# Shaping a minibinder against calglandulin

The surface of calglandulin that this binder covers is built from several helices and the loops beside them. It mixes nonpolar methionine, leucine and phenylalanine side chains with charged glutamates and lysines. The binder, 80 residues long, meets it with its first two helices and the loop between them.

Target sequence: MAQELSEEQIAEFKEAFLLFDKDGDGAISTKELGTVMRSLGQNPTEAELQEMIAKLDTDGNGTVDFPEFLNLIKRRIKHCDGEEEIRKAFQVFDRDGNGYVSAAELRHIMTKLGEKLTEEEVEEMIKEADVDGDGQVNYEEFLRIMSSK

Starting binder: SPAMMAALQKEFEEAKAVVMLFDGLNVRRNKKIQRIFMRNYGKLRRILERVGRLSPKLRRPVARTLRLLDRIMAEVKANQ

Folding the sequences together gives this model.
Amino acid sequence: MAQELSEEQIAEFKEAFLLFDKDGDGAISTKELGTVMRSLGQNPTEAELQEMIAKLDTDGNGTVDFPEFLNLIKRRIKHCDGEEEIRKAFQVFDRDGNGYVSAAELRHIMTKLGEKLTEEEVEEMIKEADVDGDGQVNYEEFLRIMSSK
Amino acid sequence: SPAMMAALQKEFEEAKAVVMLFDGLNVRRNKKIQRIFMRNYGKLRRILERVGRLSPKLRRPVARTLRLLDRIMAEVKANQ
Repeated sequence: MAQELSEEQIAEFKEAFLLFDKDGDGAISTKELGTVMRSLGQNPTEAELQEMIAKLDTDGNGTVDFPEFLNLIKRRIKHCDGEEEIRKAFQVFDRDGNGYVSAAELRHIMTKLGEKLTEEEVEEMIKEADVDGDGQVNYEEFLRIMSSK
Repeated sequence: SPAMMAALQKEFEEAKAVVMLFDGLNVRRNKKIQRIFMRNYGKLRRILERVGRLSPKLRRPVARTLRLLDRIMAEVKANQ
């Protein structure tokens, strides 16, 4: 259940990592971390990189070994895939593209795919996600309900 | 046909989004949400099964979505 990466993906990550392992000692400089990640299709911000470095370089030696790197990228891939799926789901409900899901939009989708909901039922669903009580759900609220599991 | 495949893709994305929404809502503690989910489970399942039959491309994504849908149902039943 927990295995998310194929043997081919792990080999690809290892190959990319080894290109930056200049001494052949199984470690790369934390200065190279962003470059390795970008070569693998990741695009971390500078803030994300500094957070990663702080977590990985606990002894302050400025290097990262492959097991540490692999663990980091596994978590990041899982997080990025989940957020993309959540964004896609939000776009389904936000038909106007205005950054909000309204009761009318929710009712429309539910009527199309399920059973017609009463106004009370639609309001109850919105209420579960609507922090500011405006009768709509913005992306941040949507992300919160999808991520709280 | 391309038009049919596009319609199946759109229908899948809509059904998946609804399943994900229920997964995010608090079915464990909100009985109204539980009842709404139970009422819609059957039709959602049938739509997903049909999409998977008609589109080999969507077979794996549909199977994953069905596993999520059934996990939500199991959670609802455990809280009855």

All structures and outcomes here come from computation, and none was measured in an experiment. Each trial makes one mutation in the binder and is compared with the best design so far, initially the starting binder.

## 1. Lysine 32 to arginine

Would you expect changing lysine 32 to arginine, in the second helix, to help this binder engage the target? No, predicted engagement seems unaffected. Both side chains rest against the target's Glu124, and arginine adds a salt bridge to it. Such pairs often gain little when water competes for the charges, which may apply here. Lysine stays.

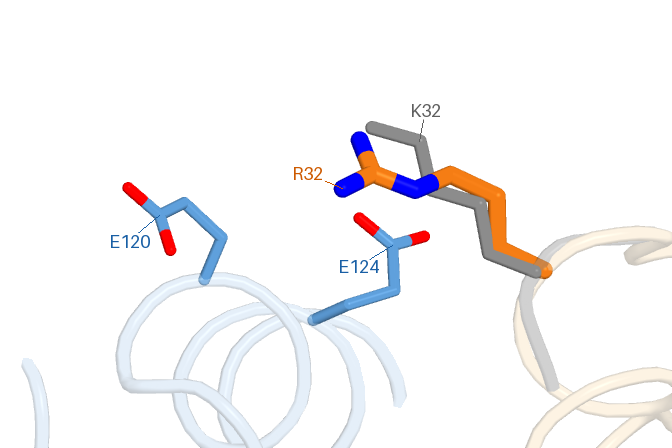
Lysine 32 to arginine near target Glu120 and Glu124, with the old side chain gray, the new one orange and target residues blue. Here and below, any dashes link polar atoms that lie close in one sampled model; only those that persist from model to model count as bonds in the text.

## 2. Isoleucine 36 to histidine

Is binding better after changing isoleucine 36 to histidine, one turn along that helix, or not? It is predicted to be far worse. Isoleucine lies against the target's Leu117, Glu121 and Met125, whereas histidine keeps only Glu121. Other contacts go too, including the hydrogen bond from binder Asn30 to target Glu124. A polar ring probably suits this leucine and methionine patch poorly, and isoleucine is retained.

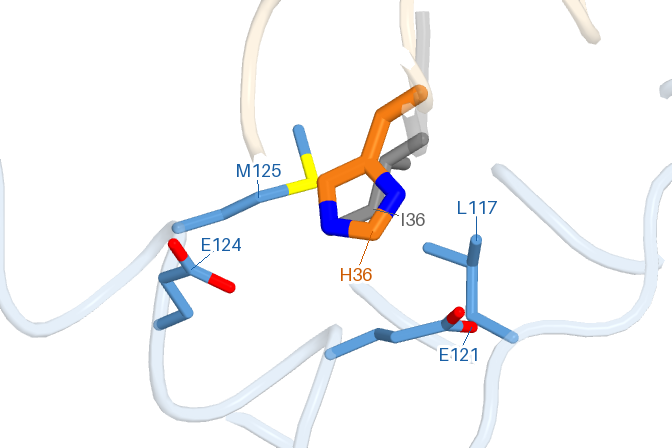
Isoleucine 36 to histidine, with target Leu117, Glu121, Glu124 and Met125.

## 3. Leucine 21 to phenylalanine

Can you tell whether binding gets worse or better on changing leucine 21 to phenylalanine in the first helix? Most likely neither, according to the prediction. Leucine touches the target's Phe93 and Met125. The ring keeps both and also reaches Phe90, Leu106, Ala129 and Phe142, while binder Asp23 loses its packing against target Lys149. There seems to be room for a larger nonpolar group, but the added contacts bring no clear benefit, so leucine remains.

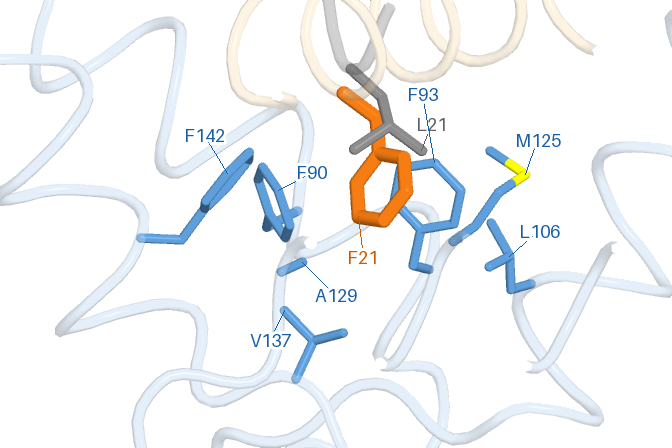
Leucine 21 to phenylalanine among target Phe90, Phe93, Leu106, Met125, Ala129 and Phe142.

## 4. Glutamate 14 to tyrosine

Would you expect changing glutamate 14 to tyrosine to help the first helix engage the target? No, modelled engagement is about the same. Glutamate touches the target's Val92, Lys112 and Leu113 and forms a salt bridge with that lysine. Tyrosine gives up the bridge, keeps the packing, reaches target Ile109 and hydrogen-bonds to target Arg95. The gains may simply offset the loss. Glutamate stays.

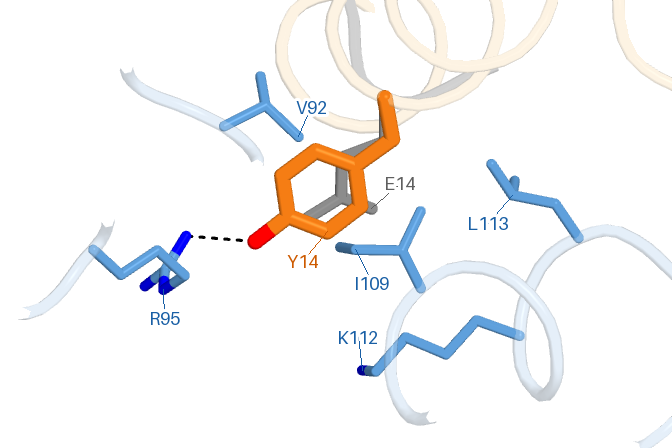
Glutamate 14 to tyrosine, with target Val92, Arg95, Ile109, Lys112 and Leu113.

## 5. Glutamate 14 to lysine

Is binding better after changing glutamate 14 to lysine, or not? No, the prediction is far worse. The variant cannot be placed reliably on the target, so its contacts are unknown. A plausible cause is that attraction to the target's Lys112 turns into repulsion, where binder Lys10 already puts positive charge close by. The mutation is dropped.

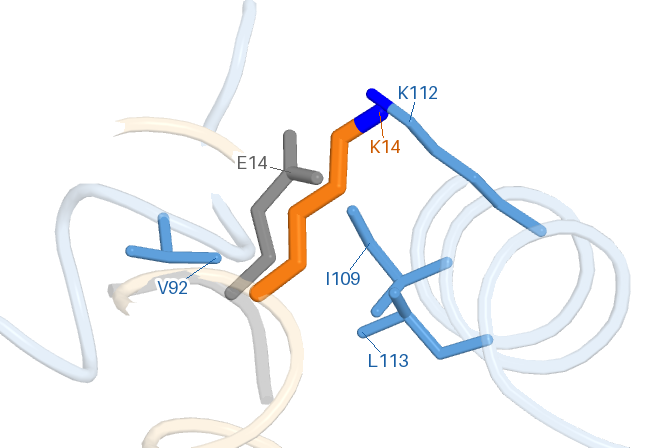
Glutamate 14 to lysine, overlaid on the earlier pose beside target Val92, Ile109, Lys112 and Leu113.

## 6. Alanine 17 to tyrosine

Does binding get worse or better on changing alanine 17 to tyrosine in the first helix? Much worse, the computation suggests. Alanine's methyl group sits against the target's Ala89, Val92 and Phe93. With tyrosine, no dependable arrangement of the complex emerges, perhaps because the helix lies too close to the target to admit a ring. Alanine is kept.

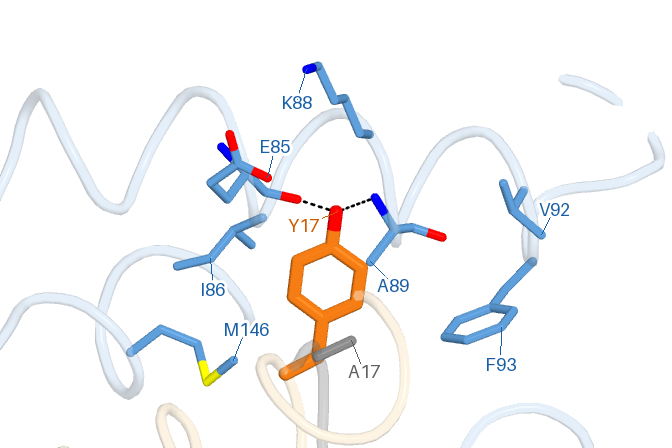
Alanine 17 to tyrosine, with target residues including Ala89, Val92, Phe93 and Met146.

## 7. Alanine 17 to isoleucine

Would you expect changing alanine 17 to isoleucine to help? No, it is predicted to hinder engagement severely. Again there is no trustworthy model of the bound state. Isoleucine is nonpolar, like the target's Ala89, Val92 and Phe93 that surround the alanine, so bulk is a likelier problem than polarity. Alanine stays.

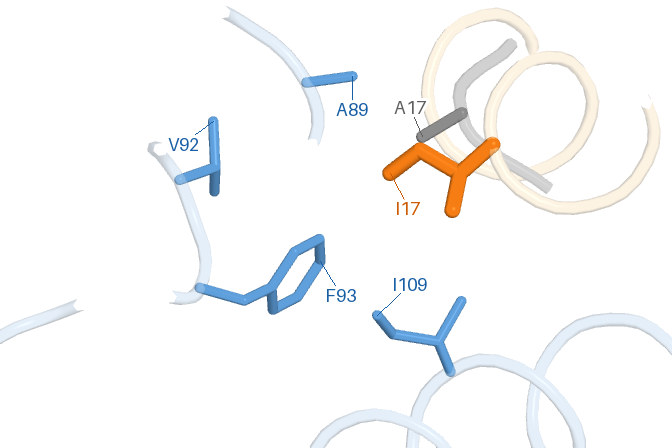
Alanine 17 to isoleucine beside target Ala89, Val92, Phe93 and Ile109.

## 8. Arginine 39 to tyrosine

Is binding better after changing arginine 39 to tyrosine in the second helix, or not? It is computed to be worse. Arginine forms a salt bridge with target Glu121 and a hydrogen bond to the backbone of target Lys116. Tyrosine trades both for packing against the target's Glu115 and Leu117. This acidic neighborhood appears to prefer a positive charge, and arginine remains.

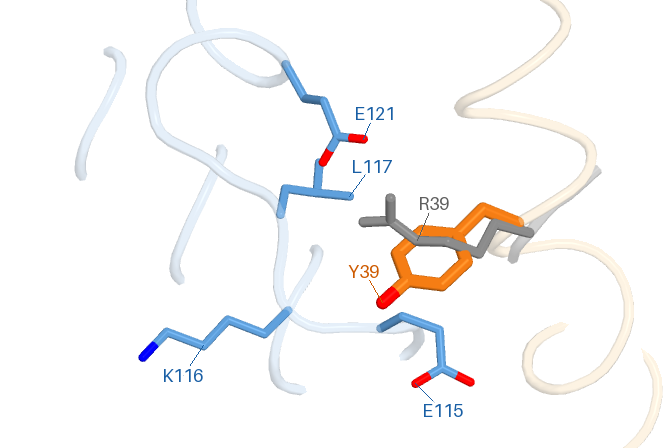
Arginine 39 to tyrosine, with target Glu115, Lys116, Leu117 and Glu121.

## 9. Aspartate 23 to tyrosine

Can you tell whether changing aspartate 23 to tyrosine, late in the first helix, makes binding worse or better? Most likely neither, as modelled. Aspartate leans on the target's Lys149 and pairs with its charge, while tyrosine only grazes it. That lysine ends the target chain and may be too mobile to make a valuable partner. Aspartate is retained.

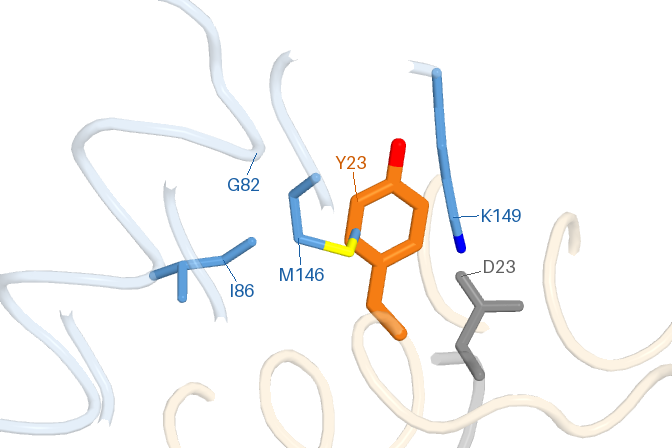
Aspartate 23 to tyrosine near target Gly82, Ile86, Met146 and Lys149.

## 10. Lysine 43 to arginine

Would you expect changing lysine 43 to arginine to help the second helix engage? No, predicted engagement hardly moves. Lysine touches the target's Leu113 and Gly114 and hydrogen-bonds to the glycine's backbone. Arginine loses the leucine contact but preserves the bond and the positive charge, which may be what matters. Lysine stays.

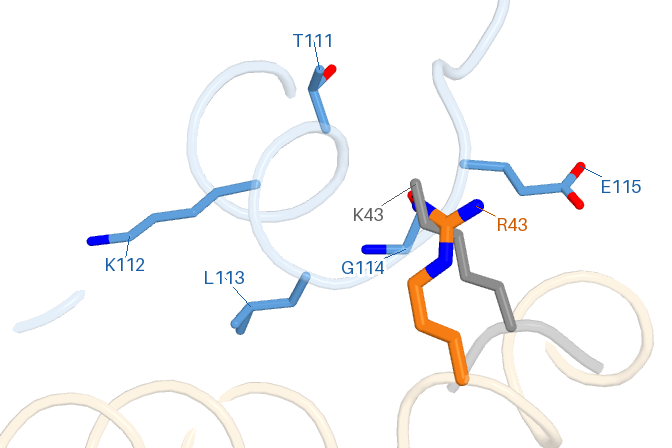
Lysine 43 to arginine beside the target stretch from Thr111 to Glu115.

## 11. Isoleucine 33 to threonine

Is binding better after changing isoleucine 33 to threonine, early in the second helix, or not? Not better; the prediction is essentially unchanged. Threonine keeps contact with the target's Glu124 and Met125 but loses Glu128. Meanwhile, binder Val27 and Glu75 gain contacts with target Lys149, possibly compensating for the smaller side chain. Isoleucine is kept.

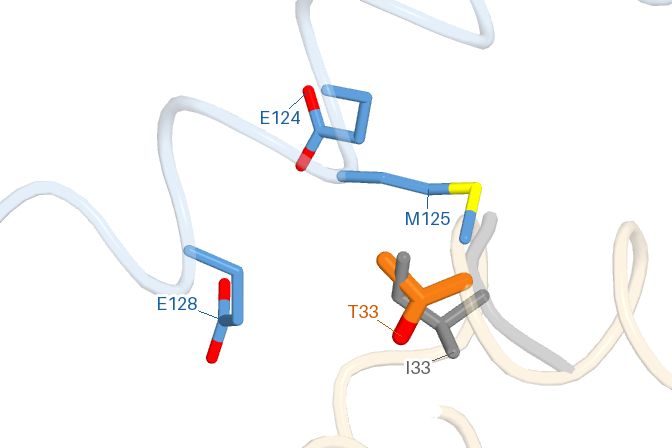
Isoleucine 33 to threonine, with target Glu124, Met125 and Glu128.

## 12. Asparagine 40 to serine

Does binding get worse or better on changing asparagine 40 to serine in the second helix? Better, by the prediction. Asparagine presses against the target's Met110 and Glu115 and hydrogen-bonds to the latter's backbone, whereas serine scarcely reaches either. However, binder Arg39 and Lys43 now both form salt bridges with target Glu115.

The shorter side chain may make room for these charges to pair. That apparently outweighs further losses: Arg39 no longer bonds to the backbone of target Lys116, and binder Glu14 and Lys43 leave target Leu113. Serine is carried forward in the best design so far.

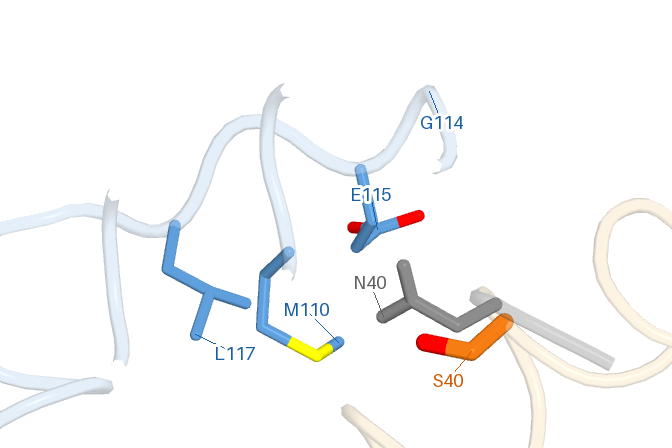
Asparagine 40 to serine, with target Met110, Gly114, Glu115 and Leu117.

## 13. Alanine 17 to methionine

Would you expect changing alanine 17 to methionine, a flexible side chain, to help? No, modelled engagement is far poorer. Methionine touches the target's Phe93 and Ile109 but loses Ala89 and Val92. Binder Glu14, Val18 and Met20 also lose packing against target Val92, Phe93 and Ala89, respectively. Even flexible bulk seems to unseat the first helix, so alanine remains.

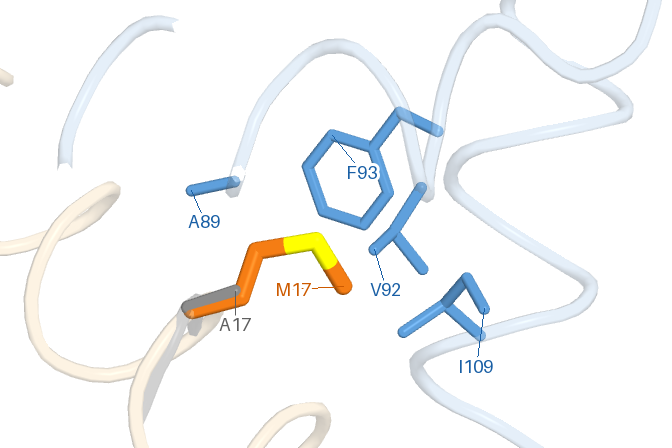
Alanine 17 to methionine among target Ala89, Val92, Phe93 and Ile109.

## 14. Leucine 25 to valine

Is binding better after changing leucine 25 to valine in the connecting loop, or not? It is expected to be worse. Leucine spans the target's Met125 and Glu128, while valine reaches only the glutamate. Some packing appears elsewhere, but it probably cannot replace the nonpolar contact with methionine. Leucine stays.

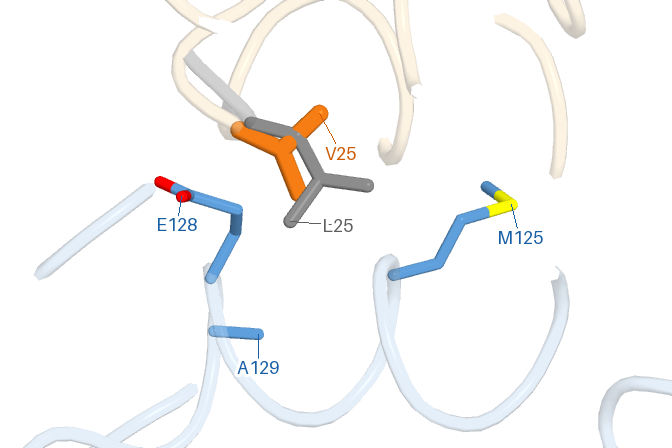
Leucine 25 to valine, with target Met125, Glu128 and Ala129.

## 15. Isoleucine 47 to tyrosine

Can you tell whether changing isoleucine 47 to tyrosine, farther along the second helix, makes binding worse or better? Better, the computation indicates. Both side chains lie against target Leu113, so the local contacts do not explain the result.

Elsewhere, binder Leu21, Leu25 and Asn30 gain packing against target Leu106, Ala129 and Glu128, respectively, while binder Glu14 loses packing against target Val92 and Lys112. The ring may shift how the whole binder settles. Tyrosine joins Ser40 in the best design so far.

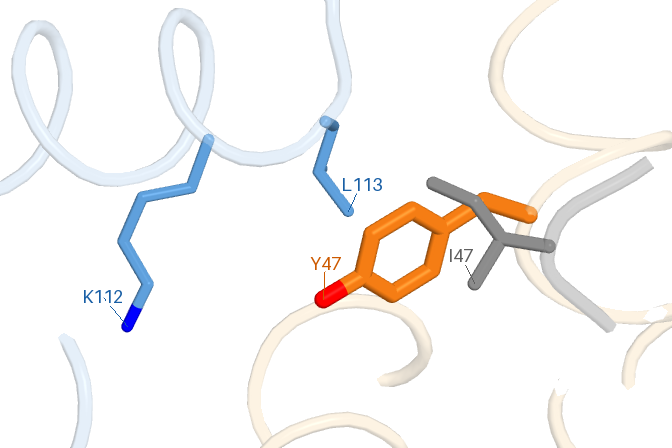
Isoleucine 47 to tyrosine beside target Lys112 and Leu113.

## 16. Lysine 32 to arginine

Would you expect changing lysine 32 to arginine to help now that the binder carries Ser40 and Tyr47? No, predicted engagement again seems unaffected. As before, arginine keeps the contact with target Glu124 and adds a salt bridge. The same result in both backgrounds suggests that this pairing is worth little. Lysine remains.

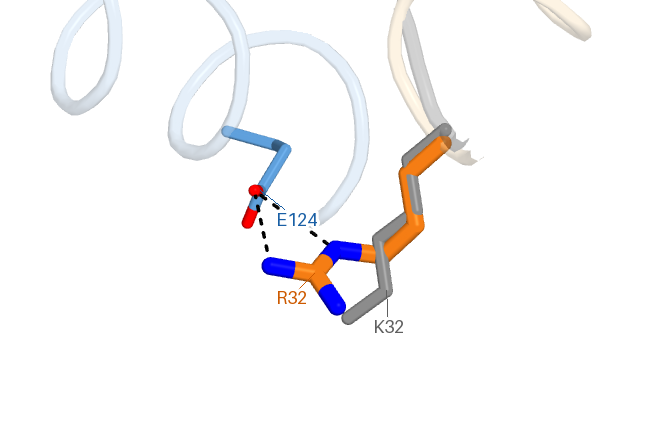
Lysine 32 to arginine next to target Glu124.

## 17. Phenylalanine 12 to tyrosine

Is binding better after changing phenylalanine 12 to tyrosine in the first helix, or not? Not better; it is computed to be about the same. Neither ring makes lasting contact with the target, so the added hydroxyl presumably has no partner there. A new contact between binder Arg64 and target Leu40 brings no evident gain. Phenylalanine stays.

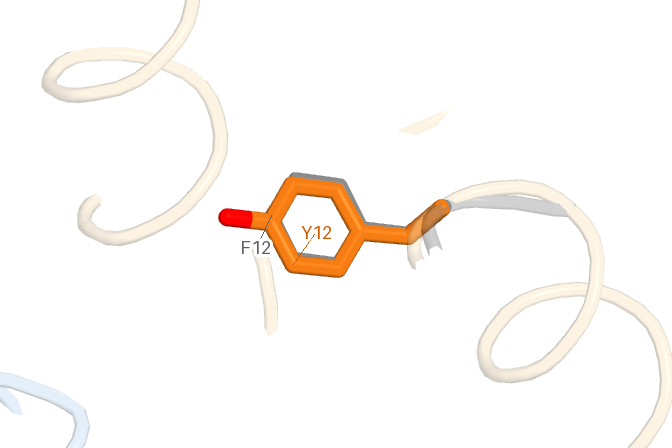
Phenylalanine 12 to tyrosine, with no target residue near enough to draw.

## 18. Methionine 20 to lysine

Does binding get worse or better on changing methionine 20 to lysine in the first helix? Far worse, as predicted. Methionine nestles among the target's Glu85, Ile86, Ala89 and Met146. Lysine merely brushes Glu85 and Met146, forming no salt bridge with the glutamate. A charged tip is probably ill suited to this largely nonpolar site, and methionine is kept.

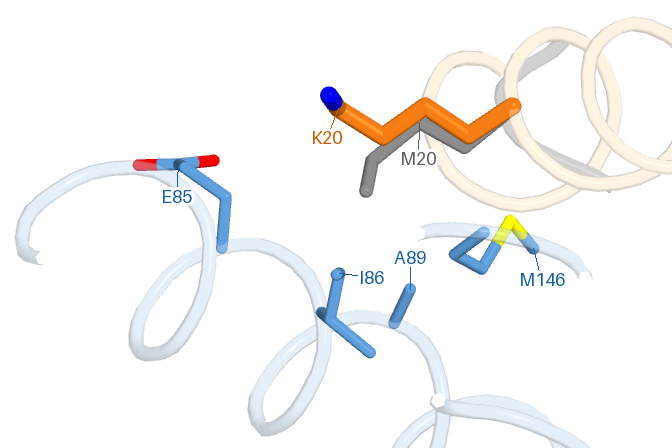
Methionine 20 to lysine, with target Glu85, Ile86, Ala89 and Met146.

## 19. Asparagine 30 to lysine

Would you expect changing asparagine 30 to lysine to help the connecting loop engage? No, modelled engagement is much the same. Asparagine hydrogen-bonds to the target's Glu124 and Glu128, while lysine retains only packing against Glu128. General attraction to these acidic residues might balance the lost bonds. Asparagine stays.

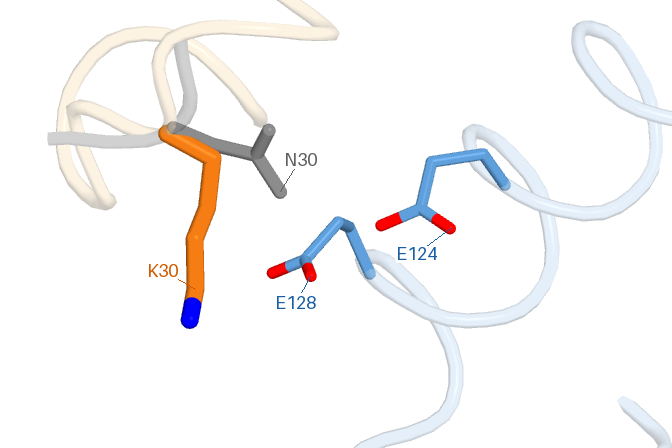
Asparagine 30 to lysine near target Glu124 and Glu128.

## What this target wants from a binder

The best design overall carries two mutations, asparagine 40 to serine and isoleucine 47 to tyrosine. It is predicted to bind far better than the starting binder, and its interface is modelled with confidence.

Final binder: SPAMMAALQKEFEEAKAVVMLFDGLNVRRNKKIQRIFMRSYGKLRRYLERVGRLSPKLRRPVARTLRLLDRIMAEVKANQ

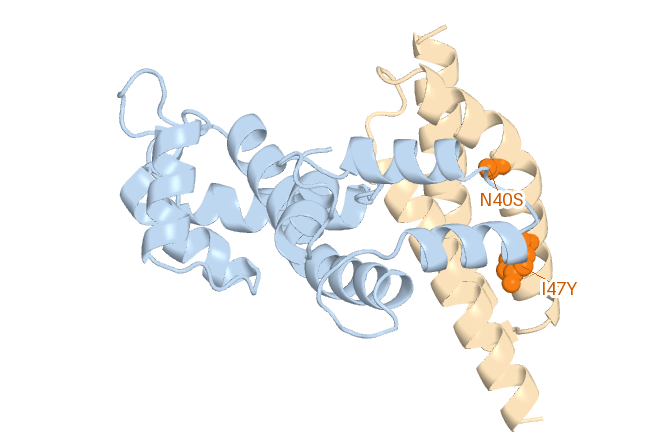
The final complex, with the target pale blue, the binder pale orange and the side chains that differ from the start as orange spheres.

The predictions favor a nonpolar center. Binder Met20 fits against target Ile86, Ala89 and Met146, while binder Leu25 and Ile36 cover target Met125. Charge at 20, a shorter side chain at 25 and a polar ring at 36 are all disfavored. Binder Val18, Leu21 and Phe22 complete this surface, although only 21 is varied, and it accepts phenylalanine. Position 17 is best left as alanine, since every larger replacement tried fares far worse.

Around that center, the predictions favor matching the local charge. Binder position 14, facing target Arg95 and Lys112, takes glutamate or tyrosine but not lysine. Near target Glu115, they favor positive side chains at binder positions 39 and 43 with a small serine at 40. Tyrosine is preferred to isoleucine at 47, against target Leu113.

The substitutions tried at binder positions 12, 23, 30, 32 and 33 make little predicted difference. An extra contact or salt bridge is therefore not enough reason to adopt a mutation: the predictions favor side chains that fit the available space and let their neighbors sit well against the target.